The target was a DUF6950 domain-containing protein from Enterobacterales.

Target sequence: MEVHMIKTRLITDFINSLIGQPRVFGENDCNLVACKIIDIHAGTDLYNKLYQKYDSIEDGVAKAKELCGYSHILQPIKQNFKLVDGELEDGDLLVTEHKIGRRKYYSVALYFSGYVLIANEDDIWITSPVYSIEYESAYRFGGE

Starting minibinder sequence: MKKVLRRLIIKAIRQVKNKSPEVLKILKELENVESDEEEEEAMQKIYKNERLNKVLDAMMFFN

Predicted structure:
């Protein structure tokens, strides 16, 4: 059985599990989505280490550092994925840097088949055409 | 600021446990923003509030 087919099925099963669900910190927030995708590709266990371990932003930062050794999601993305220098492919993580005053934060969206997985204005997970969002960079698993 | 970013900030503040009266007031002001000026005024209060500054620091974790 080809590894690509298994990873694709795991990614689509995960996307399908989110569609129509409200976004909830510690259950299915953007950090945990990225963790799941990294786990599928790299064989890590970030998602399970963090799932239901926090229900606030402050606690989530402490838990990510304690249990997974990172301070923001771009760290594990860069550790496992490489910057994309071409057209998008299924499973790519699209990243935008935002600033709030002097602070930086990173929004991450999963690309799949011309669509992106995002939370809409009501905090419900949907897919939307990739052209409906702006992003600055894309990352792809580089171990394959 | 973009509407999606403001909504994320509001959601993050709503999840703060044991909110002080000051935090609750700032949250209501941010929720009811109607202009860029009102938004900036509310954000300045967030920057000056010790607890909410930590929330902003943590937002890089939750994008």
């Amino acid at each position: 059985m080809e590894v690509h087919m298994i990873k694709t099925r795991l990614i689509t099963d995960f996307i399908n599990s989110l569609i129509g669900q409200p976004r909830v910190f510690g259950e299915n927030d953007c950090n945990l989505v990225a963790c799941k995708i990294i786990d599928i590709h790299a064989g890590t266990d970030l998602y399970n280490k963090l799932y239901q371990k926090y229900d606030s932003i402050e606690d989530g930062v402490a838990k990510a550092k304690e249990l997974c050794g990172y301070s923001h999601i771009l760290q594990p993305i860069k550790q496992n994925f490489k910057l994309v220098d071409g057209e998008l492919e299924d499973g790519d993580l699209l990243v935008t840097e935002h600033k709030i005053g002097r602070r930086k934060y990173y929004s991450v969206a999963l690309y799949f088949s011309g669509y992106v997985l995002i939370a809409n204005e009501d905090d419900i997970w949907i897919t939307s055409p990739v052209y409906s969002i702006e992003y600055e960079s894309a990352y792809r698993f580089g171990g394959e | 600021m973009k509407k999606v970013l403001r909504r994320l900030i509001i959601k993050a503040i709503r999840q703060v446990k044991n909110k002080s009266p000051e935090v609750l007031k700032i949250l209501k002001e941010l929720e009811n923003v109607e202009s860029d000026e009102e938004e900036e005024e509310a954000m300045q209060k967030i920057y000056k509030n010790e607890r909410l500054n930590k929330v902003l620091d943590a937002m890089m974790f939750f994008n």

Every structure and binding effect described here was predicted by computation rather than measured.

## Variant 1: D57L

Binder D57, in helix 4, formed a salt bridge with target R103. The D57L variant looked, in prediction, like a worse binder than the starting design, which remained the baseline. It could not be placed reliably on the target, perhaps because leucine cannot pair with arginine's charge.

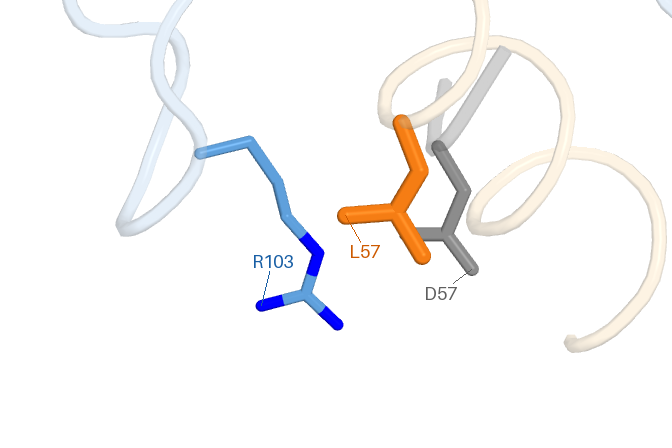
D57L beside target R103, with the old side chain gray, the new one orange and target residues blue. Dashes in these pictures mark polar contacts in a single prediction; only those that persist from model to model count as bonds in the text.

## Variant 2: M60R

Binder M60, in helix 4, lay against target H72 and Y105. M60R presumably left the binder on par with the baseline in predicted binding, and was not kept. The arginine only grazed target H72, K104, Y105 and Y106, suggesting that methionine's packing had contributed little.

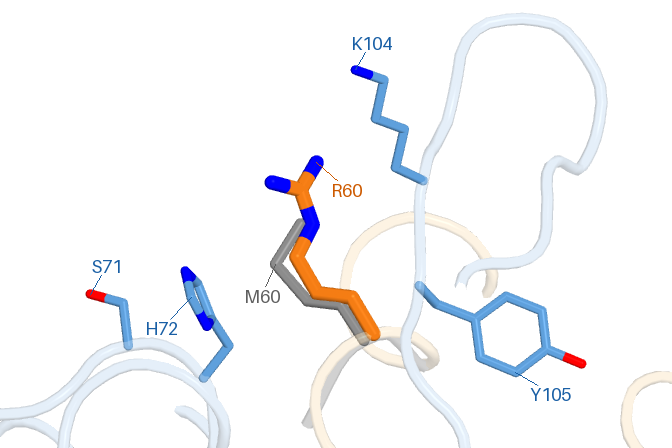
M60R with target S71, H72, K104 and Y105.

## Variant 3: R7K/M59V

Binder R7, in helix 1, touched target E121, while M59, in helix 4, touched target I100. With R7K/M59V, predicted binding went down, and the baseline stood. No dependable complex emerged. Either shorter side chain might have lost its reach, but their effects could not be separated.

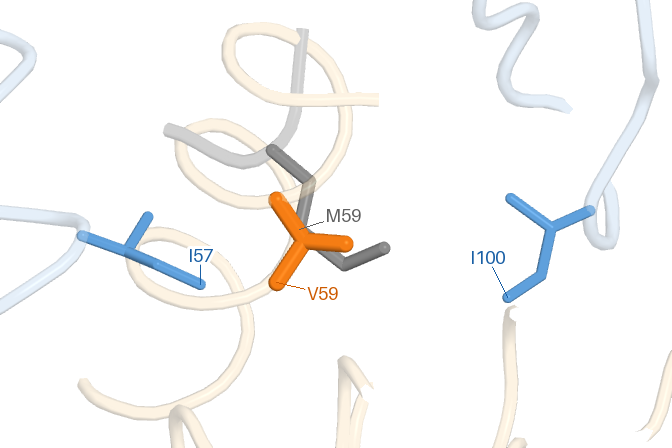
M59V with target I57 and I100.

## Variant 4: R7Y/K11F

Binder R7 touched target E121. One turn along, K11 contacted target F25, hydrogen-bonded to the backbone of target R23 and paired with D123, but also sat near R23's positive charge. Predicted affinity after R7Y/K11F stood above that of the baseline, and both replacements were carried forward.

Y7 rested against target N120 and E121, hydrogen-bonding to the latter, and F11 met target R23, F25, D29 and D123. Binder R14 took up the salt bridge to target D123 and bonded to the E121 backbone, although binder R51 lost its bridge to target E58. Aromatic packing and relief of charge repulsion probably helped, but neither replacement was tested alone.

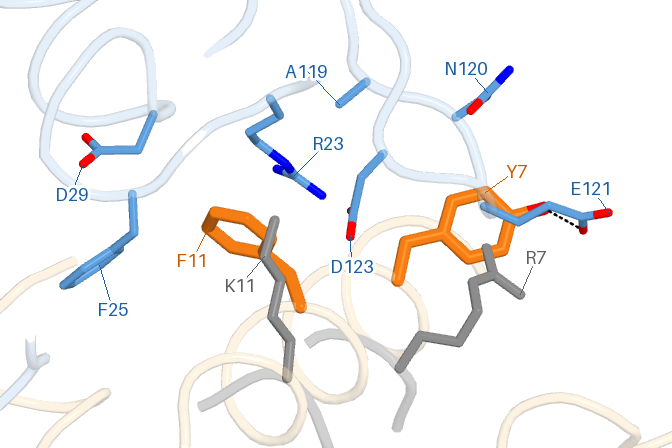
R7Y/K11F with target R23, F25, D29, N120, E121 and D123.

## Variant 5: F61H

Binder F61, in helix 4, contacted target V61. With F61H, modelled binding stayed put, and the baseline was unchanged. Histidine preserved the contact, so a smaller, more polar ring apparently sufficed.

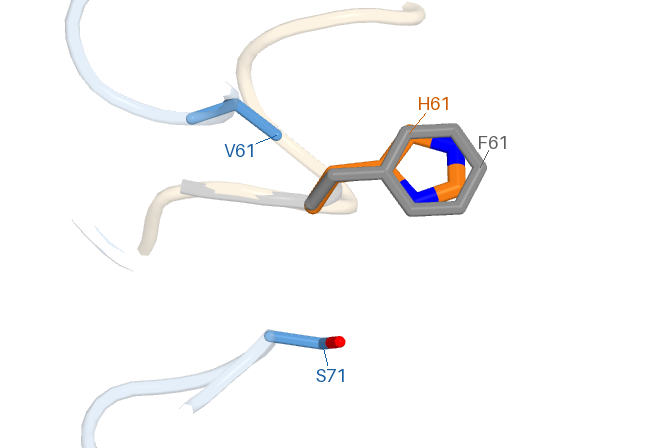
F61H with target V61 and S71.

## Variant 6: N53D/F61H

Binder N53, in helix 4, hydrogen-bonded to target R103 through both backbone and side chain, and F61 touched target V61. The N53D/F61H variant was predicted to be a worse binder than the baseline and was dropped. D53 formed a salt bridge with target R103, and H61 still met V61. Since F61H alone had been neutral, N53D or the combination seemed responsible in this setting, though the contacts offered no clear cause.

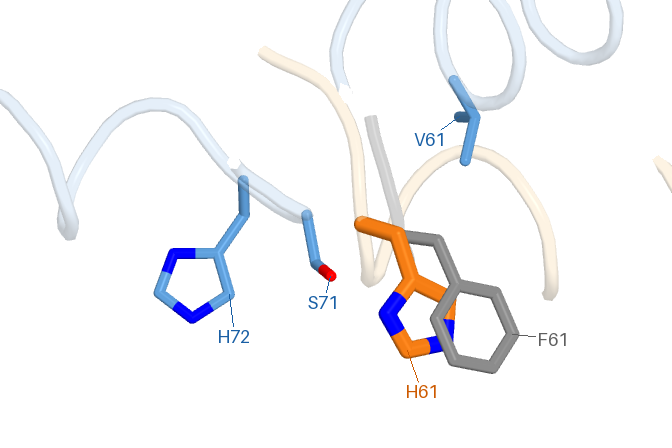
F61H with target V61, S71 and H72.

## Variant 7: F11V

Binder F11 covered target R23, F25, D29 and D123. F11V was expected to make the binder far inferior to the baseline, and phenylalanine stayed. No bound arrangement could be trusted. Valine is hydrophobic too, but was probably too small to span this patch, and its branching suits a helix poorly.

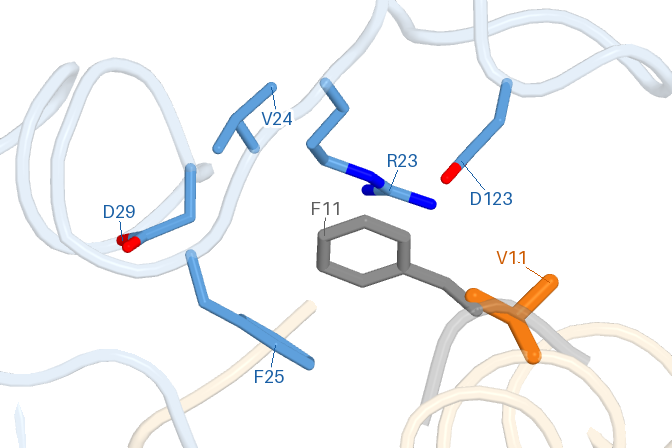
F11V with target R23, V24, F25, D29 and D123.

## Variant 8: L5F/Q15S/F61H

In binder helix 1, L5 lay against target H98, I100 and Y105, and Q15 against target F25. Binder F61 touched target V61. With L5F/Q15S/F61H, computed binding went up, and this variant became the baseline.

All three positions kept their partners, and S15 added target S56. Binder K2 bonded to the backbone of target E134 and binder A12 reached target I57, while Y7 and the N53 backbone lost their hydrogen bonds to the target. Phenylalanine may have covered the target's strands more fully, or serine allowed a closer approach, but the gain could not be assigned to one replacement.

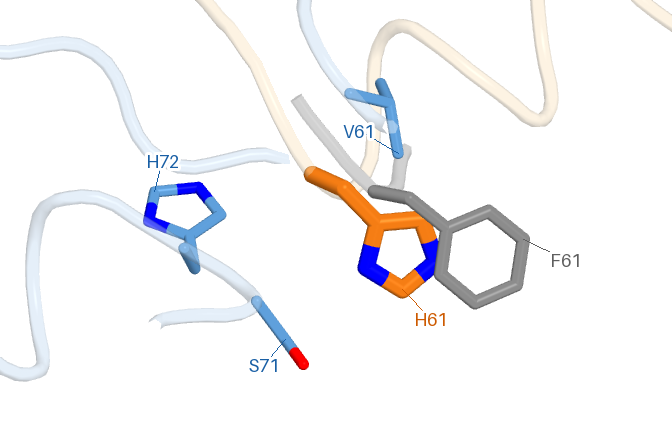
F61H beside target V61, S71 and H72.

## Variant 9: L8Y/F11Q/R51N

Binder L8, in helix 1, skimmed target R23, C30 and S107, and F11 covered target R23, V24, F25, D29 and D123. Binder R51, in helix 4, again paired with target E58. Predicted affinity after L8Y/F11Q/R51N stood far below that of the baseline, which was retained.

Y8 made only glancing contacts, Q11 kept just target D123, and N51 had no stable partner. Loss of the ring was a likely cause, as with F11V, though the other replacements may have contributed.

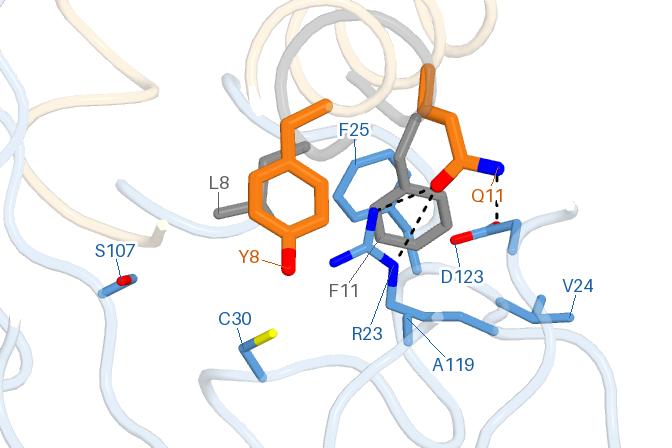
L8Y/F11Q with target R23, V24, F25, A119 and D123.

## Variant 10: F5T

Binder F5 rested on target H98, I100 and Y105. The computed effect of F5T was unfavorable for binding, so it was discarded. Threonine still touched target H98 and I100 and even hydrogen-bonded to H98, but no longer reached Y105. A polar bond apparently did not make up for a broad hydrophobic surface.

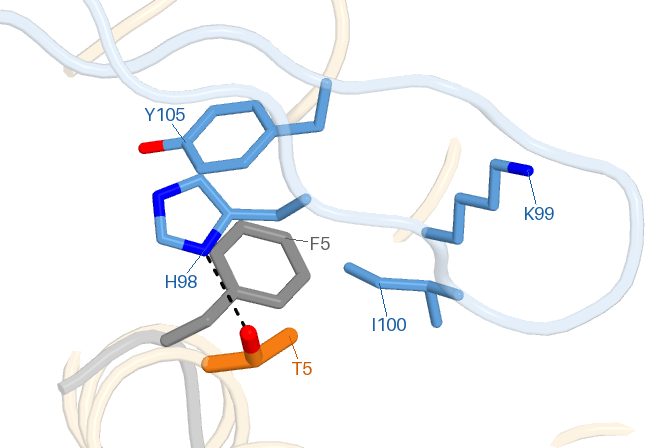
F5T with target H98, K99, I100 and Y105.

## Variant 11: M43Q/Y47L

Binder M43 and Y47, in helix 3, both touched target I100. With M43Q/Y47L, predicted binding fell, and neither replacement was kept. Both new residues still touched I100, while binder K2 lost its bond to the target E134 backbone. Polar glutamine may have replaced methionine poorly, but the contacts did not settle the cause.

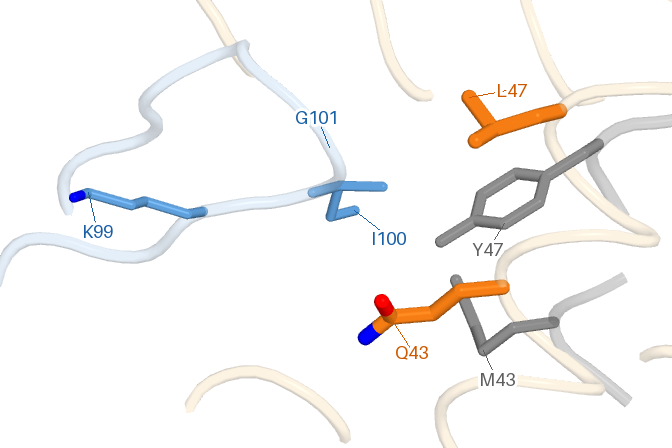
M43Q/Y47L with target K99, I100 and G101.

## Variant 12: F5H

Binder F5 spanned target H98, I100 and Y105. As modelled, the F5H variant looked like a far worse binder than the baseline, and F5 stayed. Histidine retained only target H98, and binder M43 also lost target I100. Together with F5T, this suggested that the site needed hydrophobic bulk, which a polar ring could not supply.

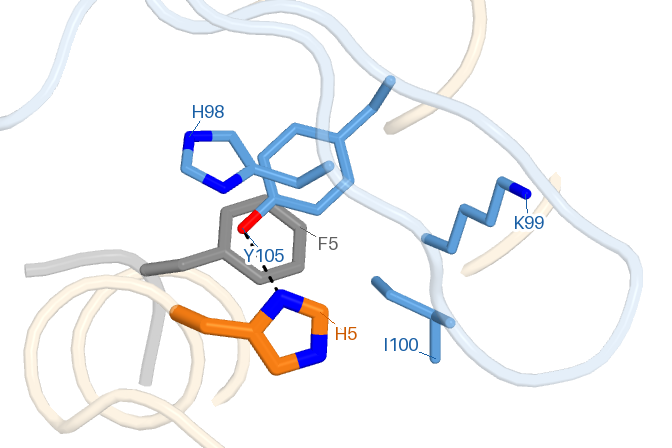
F5H with target H98, K99, I100 and Y105.

## Variant 13: I9K/V55Y/M59V

Binder I9, in helix 1, brushed target I100. In helix 4, V55 brushed target I57 and E58, and M59 lay against target I57 and Y105. I9K/V55Y/M59V was predicted to make the binder far inferior to the baseline and was set aside.

Its position on the target was uncertain. M59V had now appeared in two unfavorable variants, but a charge near target I100 or crowding by tyrosine could also have been responsible.

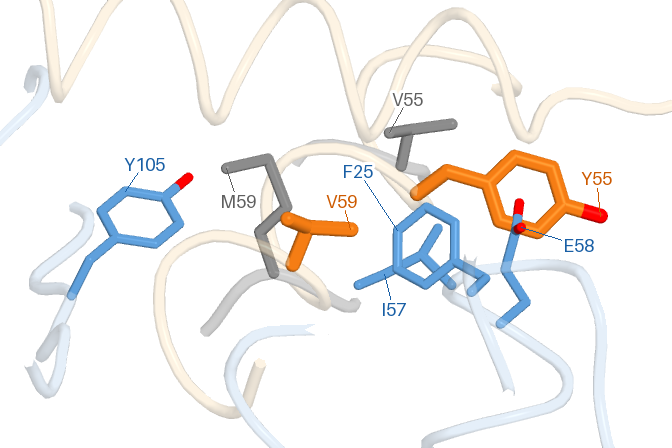
V55Y/M59V laid onto the earlier design's pose, with target F25, I57, E58 and Y105.

## Variant 14: Y7H/N63K

Binder Y7 contacted target N120 and E121, while the terminal N63 lay loosely near target C30, I73 and Y105 through V108. With Y7H/N63K, computed binding went down sharply, and the baseline stood.

H7 kept only target E121, and K63 remained loosely engaged. Binder F11 lost target D29, and binder R14 lost its bond to the E121 backbone. Helix 1 may have been seated less well, though either replacement could have caused the decline.

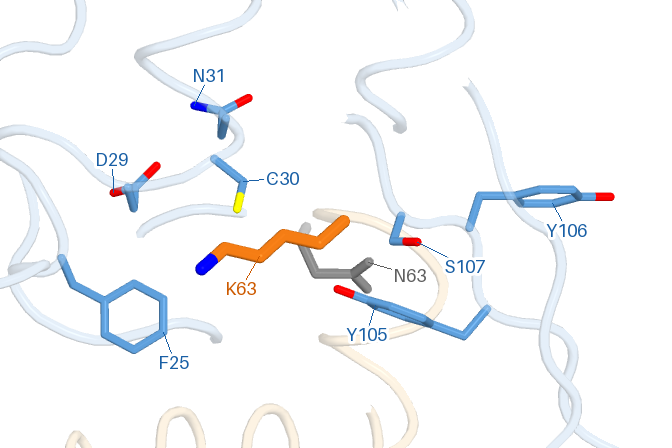
N63K with target C30, N31, Y105, Y106 and S107.

## Variant 15: Y47Q

Binder Y47 touched target I100. Predicted affinity after Y47Q stood above that of the baseline, and the replacement was carried forward. Glutamine kept the contact, and binder L56 also met target I100. However, L56 had done the same in the unfavorable M43Q/Y47L variant, so the contacts alone did not explain the gain.

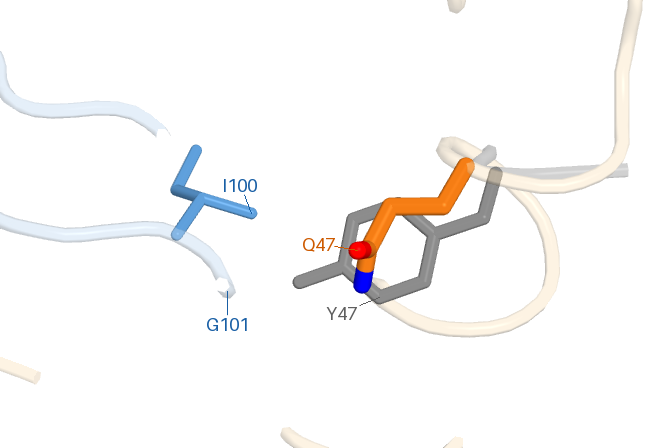
Y47Q with target I100 and G101.

## Variant 16: F5E/R14N/S15M

Binder F5 covered target H98, I100 and Y105, and R14 held target D123 and the E121 backbone. Binder S15 touched target F25 and S56 and hydrogen-bonded to the I57 backbone. The modelled effect of F5E/R14N/S15M was strongly unfavorable for binding, and the baseline was retained.

No credible complex was obtained. A charge on the hydrophobic patch, a lost salt bridge and added bulk at binder position 15 were all plausible causes.

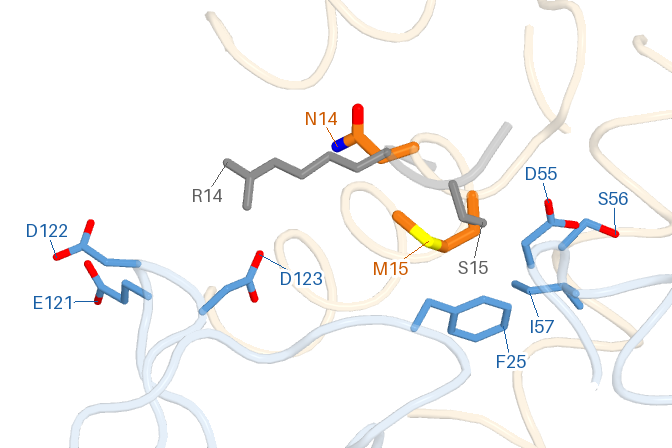
R14N/S15M with target F25, S56, I57, E121 and D123.

## Variant 17: N53D

Binder N53 hydrogen-bonded to target R103. With N53D, predicted binding stayed put, so asparagine was retained. Aspartate formed a salt bridge with the same arginine, apparently an even trade. This baseline already carried H61, so the earlier cost of N53D/F61H seemed to depend on the surrounding design, perhaps because N53 had then had a backbone hydrogen bond to lose as well.

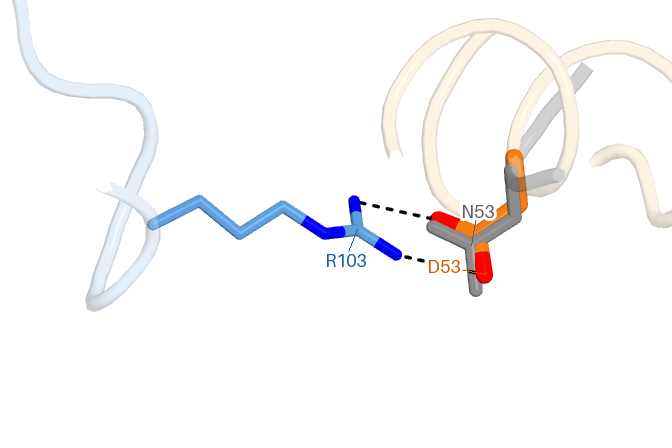
N53D with target R103.

## Variant 18: F62I/N63W

In the binder's tail, F62 nestled among target F25, N31, Y54, I57, G60 and V61, while N63 made only light contacts around target C30 and Y106. The F62I/N63W variant looked, in prediction, like a worse binder than the baseline and was dropped.

I62 lost target F25 and Y54. W63 reached target F25, D29, C30 and I57 and formed a backbone hydrogen bond with Y106. These additions may have failed to offset the lost aromatic packing of F62, though neither replacement was isolated.

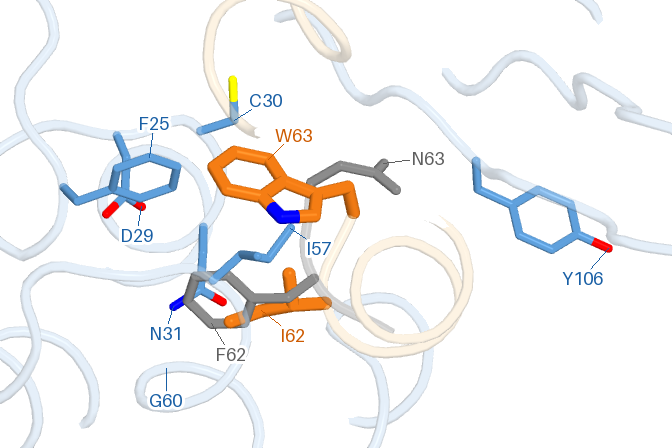
F62I/N63W with target F25, D29, C30, N31, I57, G60 and Y106.

## Variant 19: V4Y

Binder V4, in helix 1, scarcely reached target I118. V4Y was expected to make the binder superior to the baseline and was adopted. Tyrosine lay against target I118 and hydrogen-bonded to S128, while binder K2 gained packing with target E134. The longer side chain probably bridged a gap, offering its ring to a hydrophobic neighbor and its hydroxyl to a polar one.

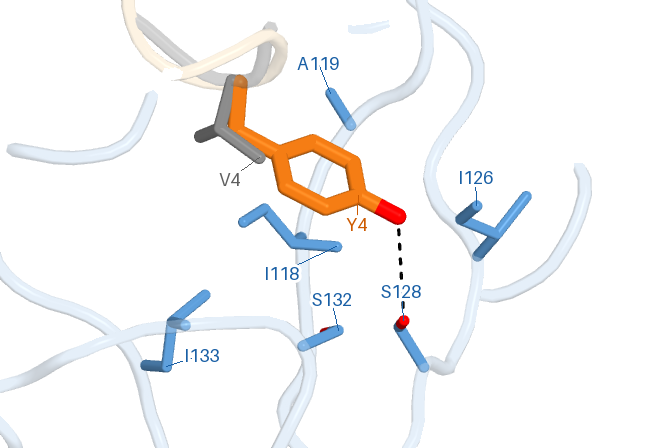
V4Y with target I118, A119, I126, S128, S132 and I133.

## The resulting design

The best design overall carried V4Y/L5F/R7Y/K11F/Q15S/Y47Q/F61H. It was predicted to bind far better than the starting design, with a confidently modelled interface.

Final sequence: MKKYFRYLIIFAIRSVKNKSPEVLKILKELENVESDEEEEEAMQKIQKNERLNKVLDAMMHFN

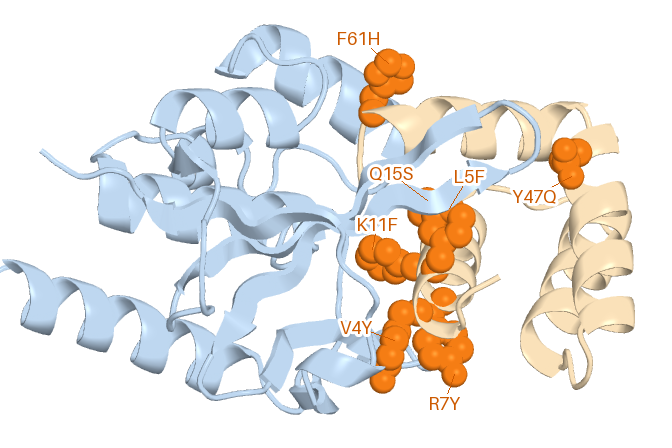
The final complex, with the target pale blue, the binder pale orange and side chains that differ from the start as orange spheres.

## What the predictions favored

The predictions favored an aromatic face on binder helix 1. The clearest preferences were phenylalanine at position 5, against target H98, I100 and Y105; phenylalanine at 11, over the patch around target F25; and tyrosine at 4, reaching target I118 and S128. Binder Y7 beside target E121, R14 paired with target D123 and a small S15 completed this face, though none was tested alone.

Elsewhere on the binder, they favored glutamine over tyrosine at 47, beside target I100, and aspartate at 57, opposite target R103. Combined replacements gave weaker support for keeping binder M43, M59 and F62. Positions 60 and 61 tolerated arginine and histidine, respectively, and position 53 accepted aspartate in one setting.

The changes to avoid were small or polar residues at binder positions 5 and 11 and removal of the charge at 57. Extra contacts, such as those of a terminal tryptophan, did not ensure better predicted binding when established packing was lost alongside them.